Mutating an antibody Fv against a DUF5405 family protein

The target is a DUF5405 family protein from Enterobacteriaceae: MDLQETALLNNWLKVVVLSNGDLALKDLTRDKETGNKVESVIAIYSNQLNLLADMGNLLVKRAIYLKQITSFDDFAKLNEEFSATCRAELNKLNA

The starting Fv, numbered sequentially along its heavy (HC) and light (LC) chains: VH: QVQLVQSGAEVKKPGASVKVSCKASGYTWLASHTHWVRQAPGQGLEWMGYISVLSGVTNYHQNFKDRVTMTRDTSISTAYMELSRLRSDDTAVYYCARQDKGFFETDQMEPWGQGTTVTVSS VL: DIVMSQSPSSLSASVGDRVTITCKSSQSLLWEYKGNQLLAWYQQKPGKSPKLLIYWHDERASGVPDRFSGSGSGTDFTLTISSLQPEDFATYYCQQEKDGYTFGQGTKLEIK

This is the structural model for those sequences.
């Protein structure tokens, strides 16, 4: 059973379509000692909506940390942009 | 494709203020920071600070904290940098640059505006 | 404030040469959480805006030729151009992204 790599979403997250059709969300880091790139599985999903829910949660947490959002209105605008981007990008993952 | 277009050149007297605009085009502008970087003639690049486009939260370099104000108007996709109490050594080209903070984009500082020349002279 | 120091201040070289430019920071640029080195390299030609070459110390930006490479860790970083082309004569800047976004003073690369 061969793993199939689908897309690098950004410099710190990656989604892989596994040979059984499941989706793996991977964290991209570097080993502090060697500097080598390291991938670790965050979660495996049997459907895209669960993946999108977790990606959305990660986006919101990152945005709060970076102070990109500080209000409910900011949160709503961020999620609108995320939803629009997801339609475009996830069509590529299903192709 | 994101592009940044800045306002035109300015000539100011010492003690005045200048406000430079930076208009963005492209869908990913809200999930970004807009940075301001200046370059005096024959000198290197000097980071002044950034504004988080969505929230309006700012982060200023200590050297400019007392004189700089960064704002944005999300309805017209435009960021502003205002520098007050100008001196002759504020003569420089002022650049805006986008840092993408979107989930599907890299965390890179690109693109840059074309630059706005501000000349401060008696 | 993290201070960035570049070396050399200027450099003369010929087309086809291999050049290296170094950048030293006053503090480690290691991001403990992800293990990334928070350093970028820029190219600037006279009268033009800076162009990003390298981010996270060794990642090439989109469209940047593979003759450009970055290396280093902690406080010591290097930009290498493996075989100079005529379009590579420019000023190069490093930038830290760990605490603020401050630049080195620049390295001017001139044709010999």
């Amino acid at each position: 059973m061969d793993l199939q790599e689908t897309a690098l979403l950004n410099n710190w997250l990656k989604v892989v379509v596994l040979s059984n059709g499941d989706l793996a969300l991977k964290d991209l880091t570097r080993d502090k000692e060697t500097g080598n790139k390291v991938e670790s599985v965050i979660a495996i999903y049997s459907n895209q909506l669960n993946l999108l829910a977790d990606m959305g949660n990660l986006l919101v947490k990152r945005a709060i940390y970076l102070k990109q959002i500080t209000s409910f209105d900011d949160f709503a605008k961020l999620n609108e942009e995320f939803s629009a981007t997801c339609r475009a990008e996830l069509n590529k993952l299903n192709a | 494709q994101v592009q940044l277009v800045q306002s035109g050149a300015e000539v100011k007297k010492p003690g005045a203020s200048v406000k430079v605009s930076c208009k963005a085009s492209g869908y990913t502008w809200l999930a970004s920071h807009t940075h301001w970087v200046r370059q005096a003639p024959g000198q290197g690049l000097e980071w002044m600070g950034y504004i988080s486009v969505l929230s309006g939260v700012t982060n200023y370099h200590q050297n400019f904290k007392d004189r700089v104000t960064m704002t944005r108007d999300t309805s017209i996709s435009t960021a502003y940098m205002e520098l007050s109490r100008l001196r002759s050594d504020d003569t420089a080209v002022y650049y805006c640059a986008r840092q993408d903070k979107g989930f599907f984009e890299t965390d890179q500082m690109e693109p840059w505006g074309q630059g706005t020349t501000v000349t401060v002279s008696s | 404030d993290i201070v960035m120091s570049q070396s050399p201040s200027s450099l003369s070289a010929s087309v086809g040469d291999r050049v290296t430019i170094t950048c030293k920071s006053s503090q480690s640029l290691l991001w403990e959480y992800k293990g990334n080195q928070l350093l970028a390299w820029y190219q600037q030609k006279p009268g033009k805006s800076p162009k990003l070459l390298i981010y996270w110390h060794d990642e090439r930006a989109s469209g940047v030729p593979d003759r450009f490479s970055g290396s280093g860790s902690g406080t010591d970083f290097t930009l290498t151009i493996s075989s100079l082309q005529p379009e590579d004569f420019a000023t190069y800047y490093c930038q830290q992204e760990k605490d603020g976004y401050t630049f080195g003073q620049g390295t001017k690369l001139e044709i010999k």

All structures and binding outcomes here are computer predictions, not measurements.

Problem: HC Asp107 grazes the target's Asn11 and Arg62, and LC Tyr55 hydrogen-bonds to that asparagine. Any binding penalty from HC D107N + LC Y55M?

Solution: Yes, a predicted penalty. No reliable pose emerges to explain it. The start remains the running best, which each round builds on until a variant beats it.

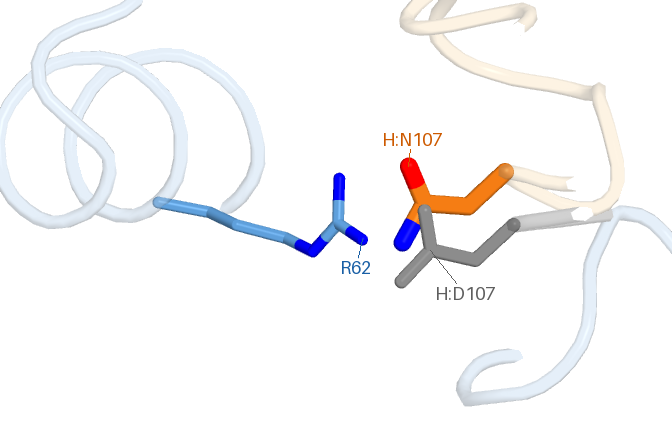
HC D107N beside target Arg62, with the old side chain gray, the new one orange and target residues blue. The close-ups each come from a single predicted structure, whose polar contacts are dashed; some don't hold up in repeat predictions, and the text doesn't count them.

Problem: LC Lys34 salt-bridges target Asp27 and rests against Trp12, while LC His57 skims Arg30. Does LC K34W + LC H57D impair binding?

Solution: Yes, predicted binding suffers badly. The pose is uncertain, but tryptophan cannot replace the lysine's charge, which may matter.

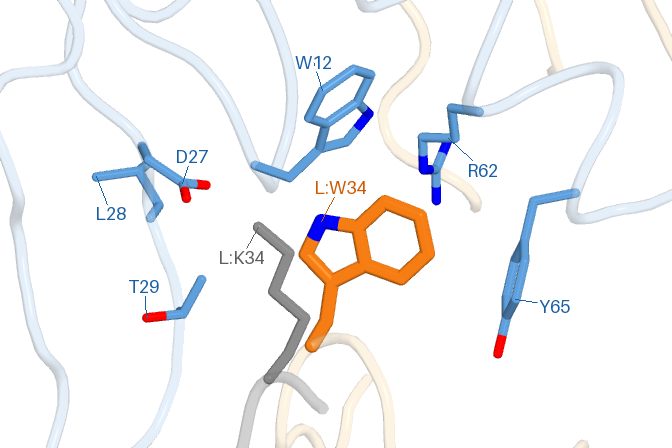
LC K34W with target Trp12, Asp27, Leu28 and Thr29.

Problem: HC Leu54 nestles against target Ile69, Lys77 and Leu78, and HC Glu105 brushes Leu9 and Asn10. How does HC L54F + HC E105D change affinity?

Solution: It probably lowers it, the model says. Phenylalanine may be too bulky here, though no dependable structure confirms that.

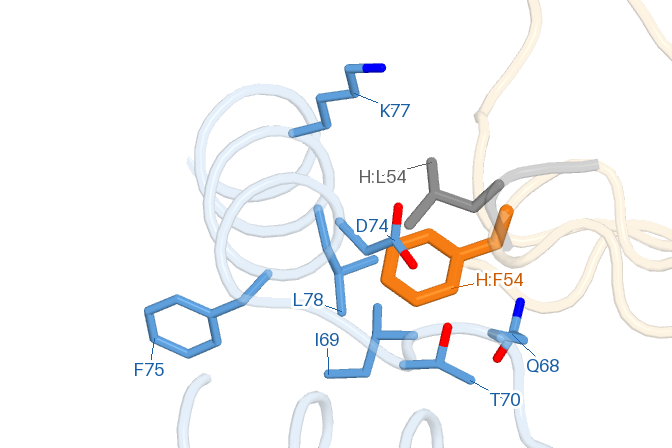
HC L54F laid onto the earlier pose, near target Ile69, Lys77 and Leu78.

Problem: HC Phe104 sits among target Leu9, Met55 and Phe82, and LC Lys34 pairs with Asp27. With HC F104H + LC K34F, what happens to binding?

Solution: Predicted binding decreases. The geometry is unresolved, and either a polar ring in a greasy patch or the missing charge could be responsible.

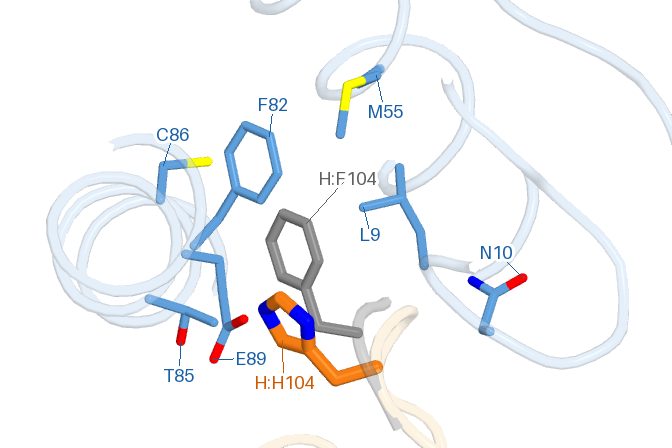
HC F104H laid onto the earlier pose, near target Leu9, Met55 and Phe82.

Problem: HC Ser52 lightly touches target Lys67 and Gln68, and HC Phe104 occupies the patch around Phe82. Any binding penalty from HC S52R + HC F104W?

Solution: Yes, a computed penalty. Both side chains grow, so crowding is plausible, but there is no trustworthy pose to check.

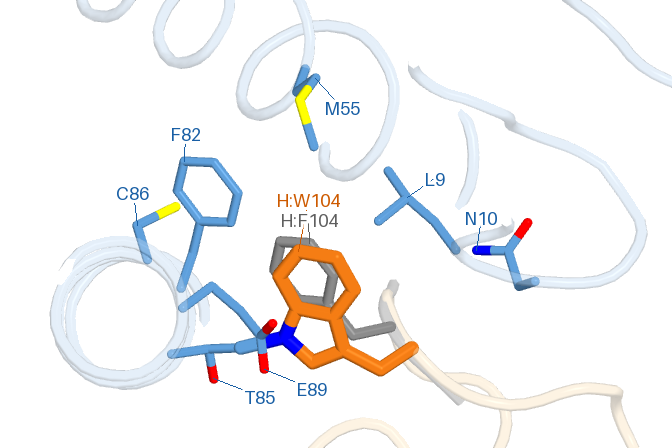
HC F104W with target Leu9, Met55 and Phe82.

Problem: HC Ser52 borders target Gln68, and LC Asp58 salt-bridges Arg30. Does HC S52D + LC D58S impair binding?

Solution: Yes, severely in the prediction. The pose is unsettled, but losing an acid beside target Arg30 could hurt, as could forcing one into CDR-H2.

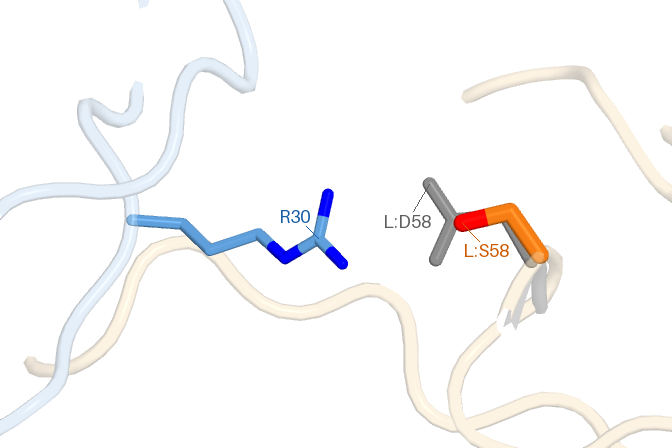
LC D58S laid onto the earlier pose, beside target Arg30.

Problem: HC Trp29 grazes target Glu81. HC Lys101 lies against target Leu66 and Gln68, close to the positive Arg62. How does HC W29S + HC K101L change affinity?

Solution: Predicted affinity rises, and both mutations enter the running best. HC Ser29 hydrogen-bonds to target Glu81 and HC Leu101 stays against Gln68, although some contacts elsewhere disappear. The new bond, relief of charge repulsion, or both may explain the gain.

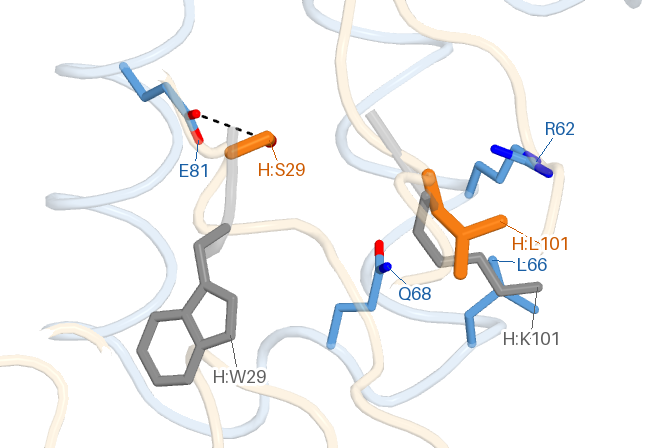
HC K101L + HC W29S with target Arg62, Leu66, Gln68 and Glu81.

Problem: HC His33 only just reaches target Gln68, as HC Glu105 does Asn10. With HC H33N + HC E105S, what happens to binding?

Solution: Predicted binding increases, and both carry forward. HC Asn33, HC Ser52 and the backbone of HC Ser32 now hydrogen-bond to target Gln68, while HC Ser105 stays peripheral. Glutamine's amide both donates and accepts hydrogen bonds, so this network plausibly helps.

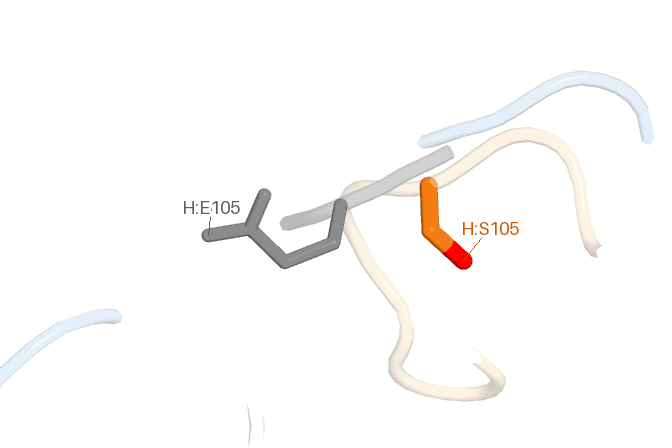
HC E105S, with no target residue close enough to draw.

Problem: HC Ser55 hydrogen-bonds to the target backbone at Lys67 and Gln68, and LC Tyr55 bonds to Asn11. Any binding penalty from HC S55F + LC Y55T?

Solution: Yes, a large predicted one, with no reliable pose. Phenylalanine lacks serine's hydroxyl and may crowd the target loop.

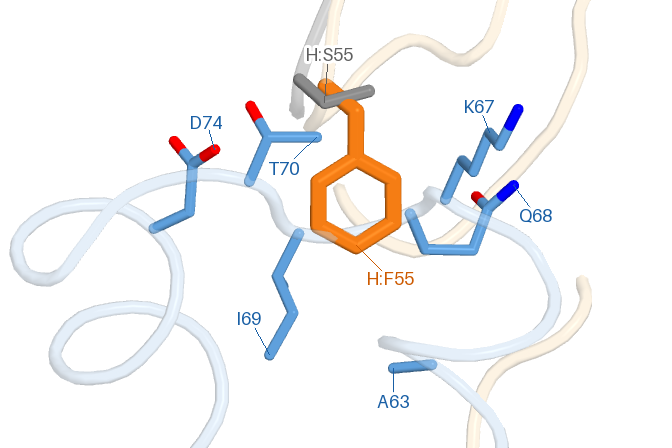
HC S55F laid onto the earlier pose, near target Lys67, Gln68 and Ile69.

Problem: HC Ser55 hugs that same loop, and LC Glu59 salt-bridges target Arg30 and Lys37. Does HC S55F + LC E59L impair binding?

Solution: Yes, predicted binding falls sharply, again without a clear structure. The repeat casts suspicion on HC Phe55, though leucine also gives up the salt bridges.

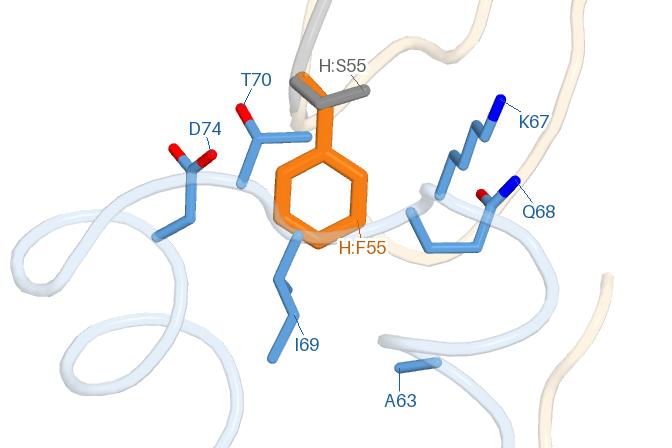
HC S55F laid onto the earlier pose, near target Lys67, Gln68 and Thr70.

Problem: HC Tyr27 hydrogen-bonds to target Glu81. HC Leu101 touches target Gln68, and its backbone bonds to Arg62. How does HC Y27N + HC L101Q change affinity?

Solution: Predicted affinity is about unchanged, so neither is kept. HC Asn27 loses steady contact, while HC Gln101 meets target Leu66 and hydrogen-bonds to Gln68. The effects may cancel, or both may be small.

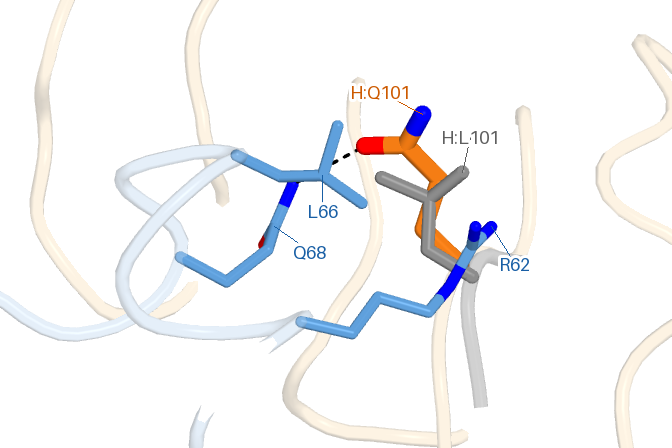
HC L101Q with target Arg62, Leu66 and Gln68.

Problem: LC Lys34 pairs with target Asp27, and LC Gly35 skims Arg30 and Lys32. With LC K34Y + LC G35D, what happens to binding?

Solution: Predicted binding decreases. LC Tyr34 lies against target Trp12, Leu28 and Thr29, and LC Asp35 against Arg30 and Lys32. The added packing apparently cannot repay the lost salt bridges to target Asp27 and, from LC Glu32, to Lys32.

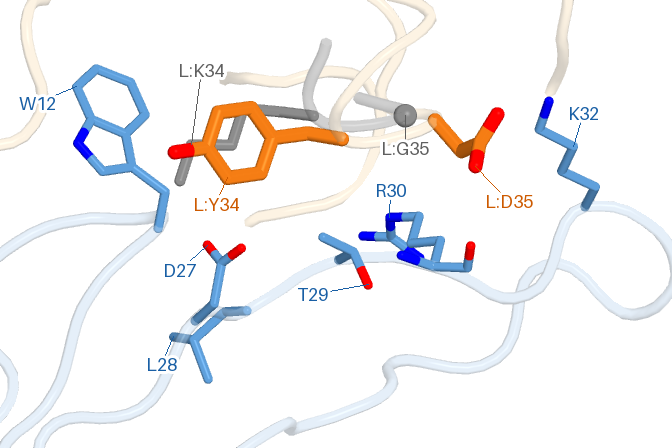
LC K34Y + LC G35D with target Trp12, Asp27, Arg30 and Lys32.

Problem: HC Phe103 contacts target Leu13, Met55, Leu58, Leu59 and Phe82, and HC Asp107 now salt-bridges Arg62. Any binding penalty from HC F103P + HC D107E?

Solution: None; it's a predicted bonus, and both join the running best. HC Pro103 meets target Leu59, Phe82 and Thr85, HC Glu107 keeps the bridge, and HC Ala31 settles against Leu78 and Phe82. Proline may stiffen CDR-H3, or the longer acid may reach more comfortably.

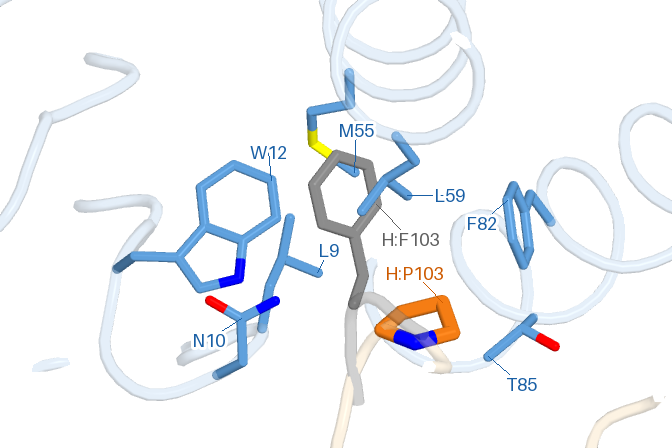
HC F103P with target Met55, Leu59, Phe82 and Thr85.

Problem: LC Leu30 has no steady target contact, while the framework's LC Tyr55 hydrogen-bonds to target Asn11. Does LC L30H + LC Y55G impair binding?

Solution: No, predicted binding is left about intact, and the running best stands. LC His30 grazes target Lys32 and LC Gly55 lets go of Asn11, suggesting that the tyrosine is dispensable here.

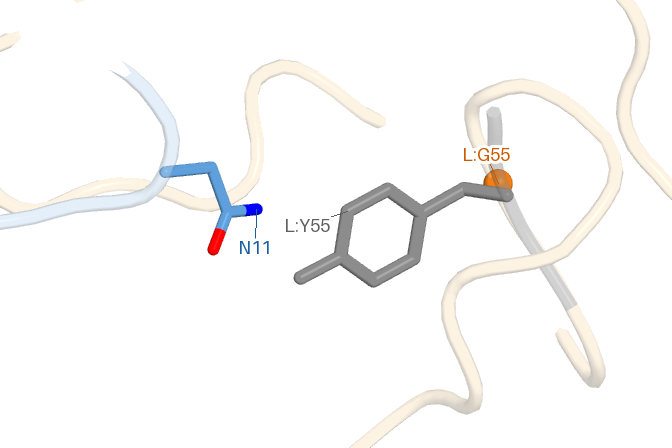
LC Y55G beside target Asn11.

Problem: HC Asn33 hydrogen-bonds to target Gln68, and HC Glu107 pairs with Arg62. How does HC N33Y + HC E107S change affinity?

Solution: Predicted affinity drops steeply. HC Tyr33 bonds to the backbone of target Gln68, but HC Ser32 and HC Ser52 lose their bonds to that residue. HC Ser107 offers target Arg62 only a hydrogen bond. Both the broken network and the missing charge may contribute.

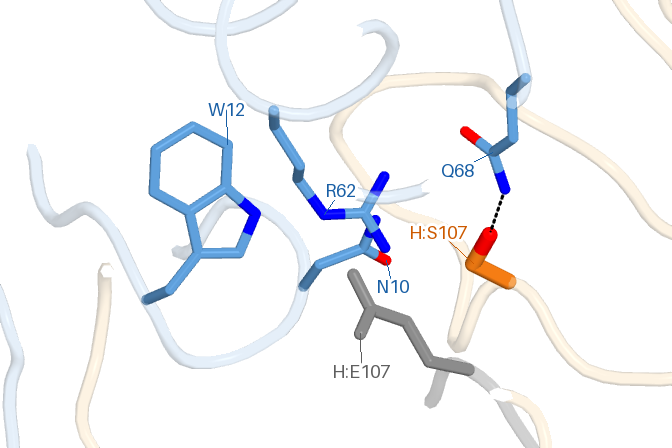
HC E107S with target Asn10, Trp12, Arg62 and Gln68.

Problem: HC Phe104 now rests against target Leu8, Leu9, Thr85 and Glu89, and LC Tyr55 bonds to Asn11. With HC F104W + LC Y55F, what happens to binding?

Solution: Predicted binding stays roughly put, and neither is kept. HC Trp104 retains only target Thr85, and LC Phe55 hardly reaches Asn11. The thinner contacts don't explain this tolerance.

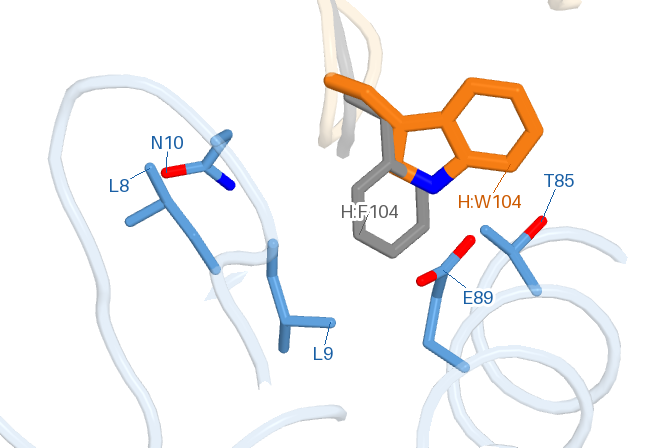
HC F104W with target Leu8, Leu9, Thr85 and Glu89.

Problem: HC Pro103 touches target Leu59, Phe82 and Thr85, and HC Glu107 salt-bridges Arg62. Any binding penalty from HC P103F + HC E107N?

Solution: Yes, a large predicted one. HC Phe103 regains its hydrophobic contacts, HC Ala31 leaves target Leu78 and Phe82, and HC Asn107 hydrogen-bonds to Trp12 and Arg62. Since an earlier running best carries this phenylalanine alongside an acid, the lost charge probably deepens the fall.

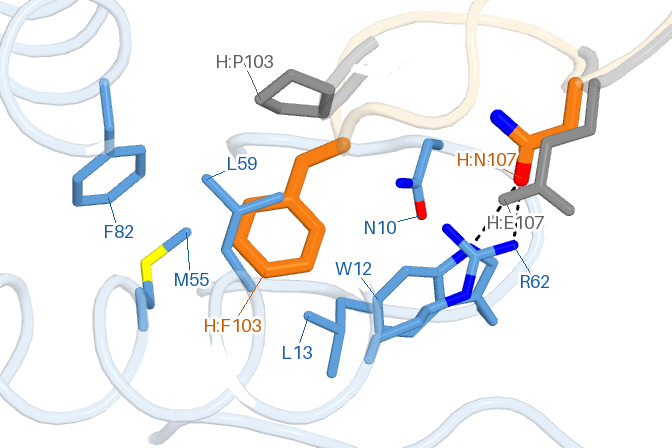
HC P103F + HC E107N with target Trp12, Leu59, Arg62 and Phe82.

The best design overall carries HC W29S + H33N + K101L + F103P + E105S + D107E and is predicted to bind far better than the start: VH: QVQLVQSGAEVKKPGASVKVSCKASGYTSLASNTHWVRQAPGQGLEWMGYISVLSGVTNYHQNFKDRVTMTRDTSISTAYMELSRLRSDDTAVYYCARQDLGPFSTEQMEPWGQGTTVTVSS VL: DIVMSQSPSSLSASVGDRVTITCKSSQSLLWEYKGNQLLAWYQQKPGKSPKLLIYWHDERASGVPDRFSGSGSGTDFTLTISSLQPEDFATYYCQQEKDGYTFGQGTKLEIK

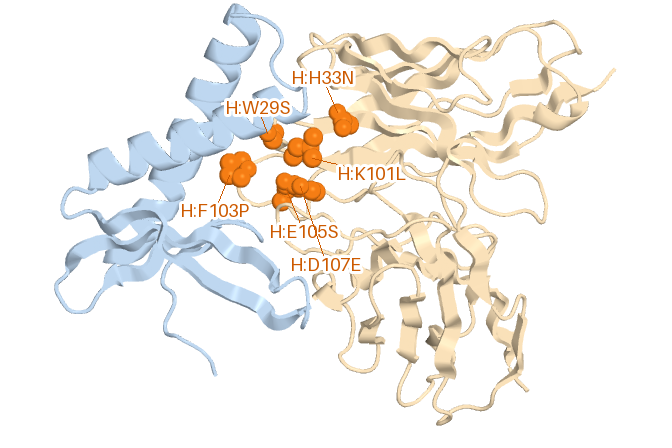
The final complex, with the target pale blue, the binder pale orange and side chains that differ from the start as orange spheres.

For this target, the predictions favor matched charges. Target Arg62 is best met by an acid at HC 107 and an uncharged residue at HC 101. The favored light chain keeps LC Lys34 for target Asp27, LC Glu32 for Lys32, and acids at LC 58 and 59 for the Arg30 and Lys37 patch.

They also favor compact polar side chains: HC Asn33, Ser52 and Ser55 around the target's Gln68 loop, and HC Ser29 at target Glu81. Nonpolar packing comes from HC Ala31, Leu54 and Pro103, plus a hydrophobic aromatic at HC 104. LC 55 appears more forgiving.

The predictions argue against neutralizing HC 107, aromatics at LC 34, extra bulk at HC 33, 52, 54 or 55, and removing the CDR-L2 acids. Because every round pairs its mutations, each single-position preference remains an inference.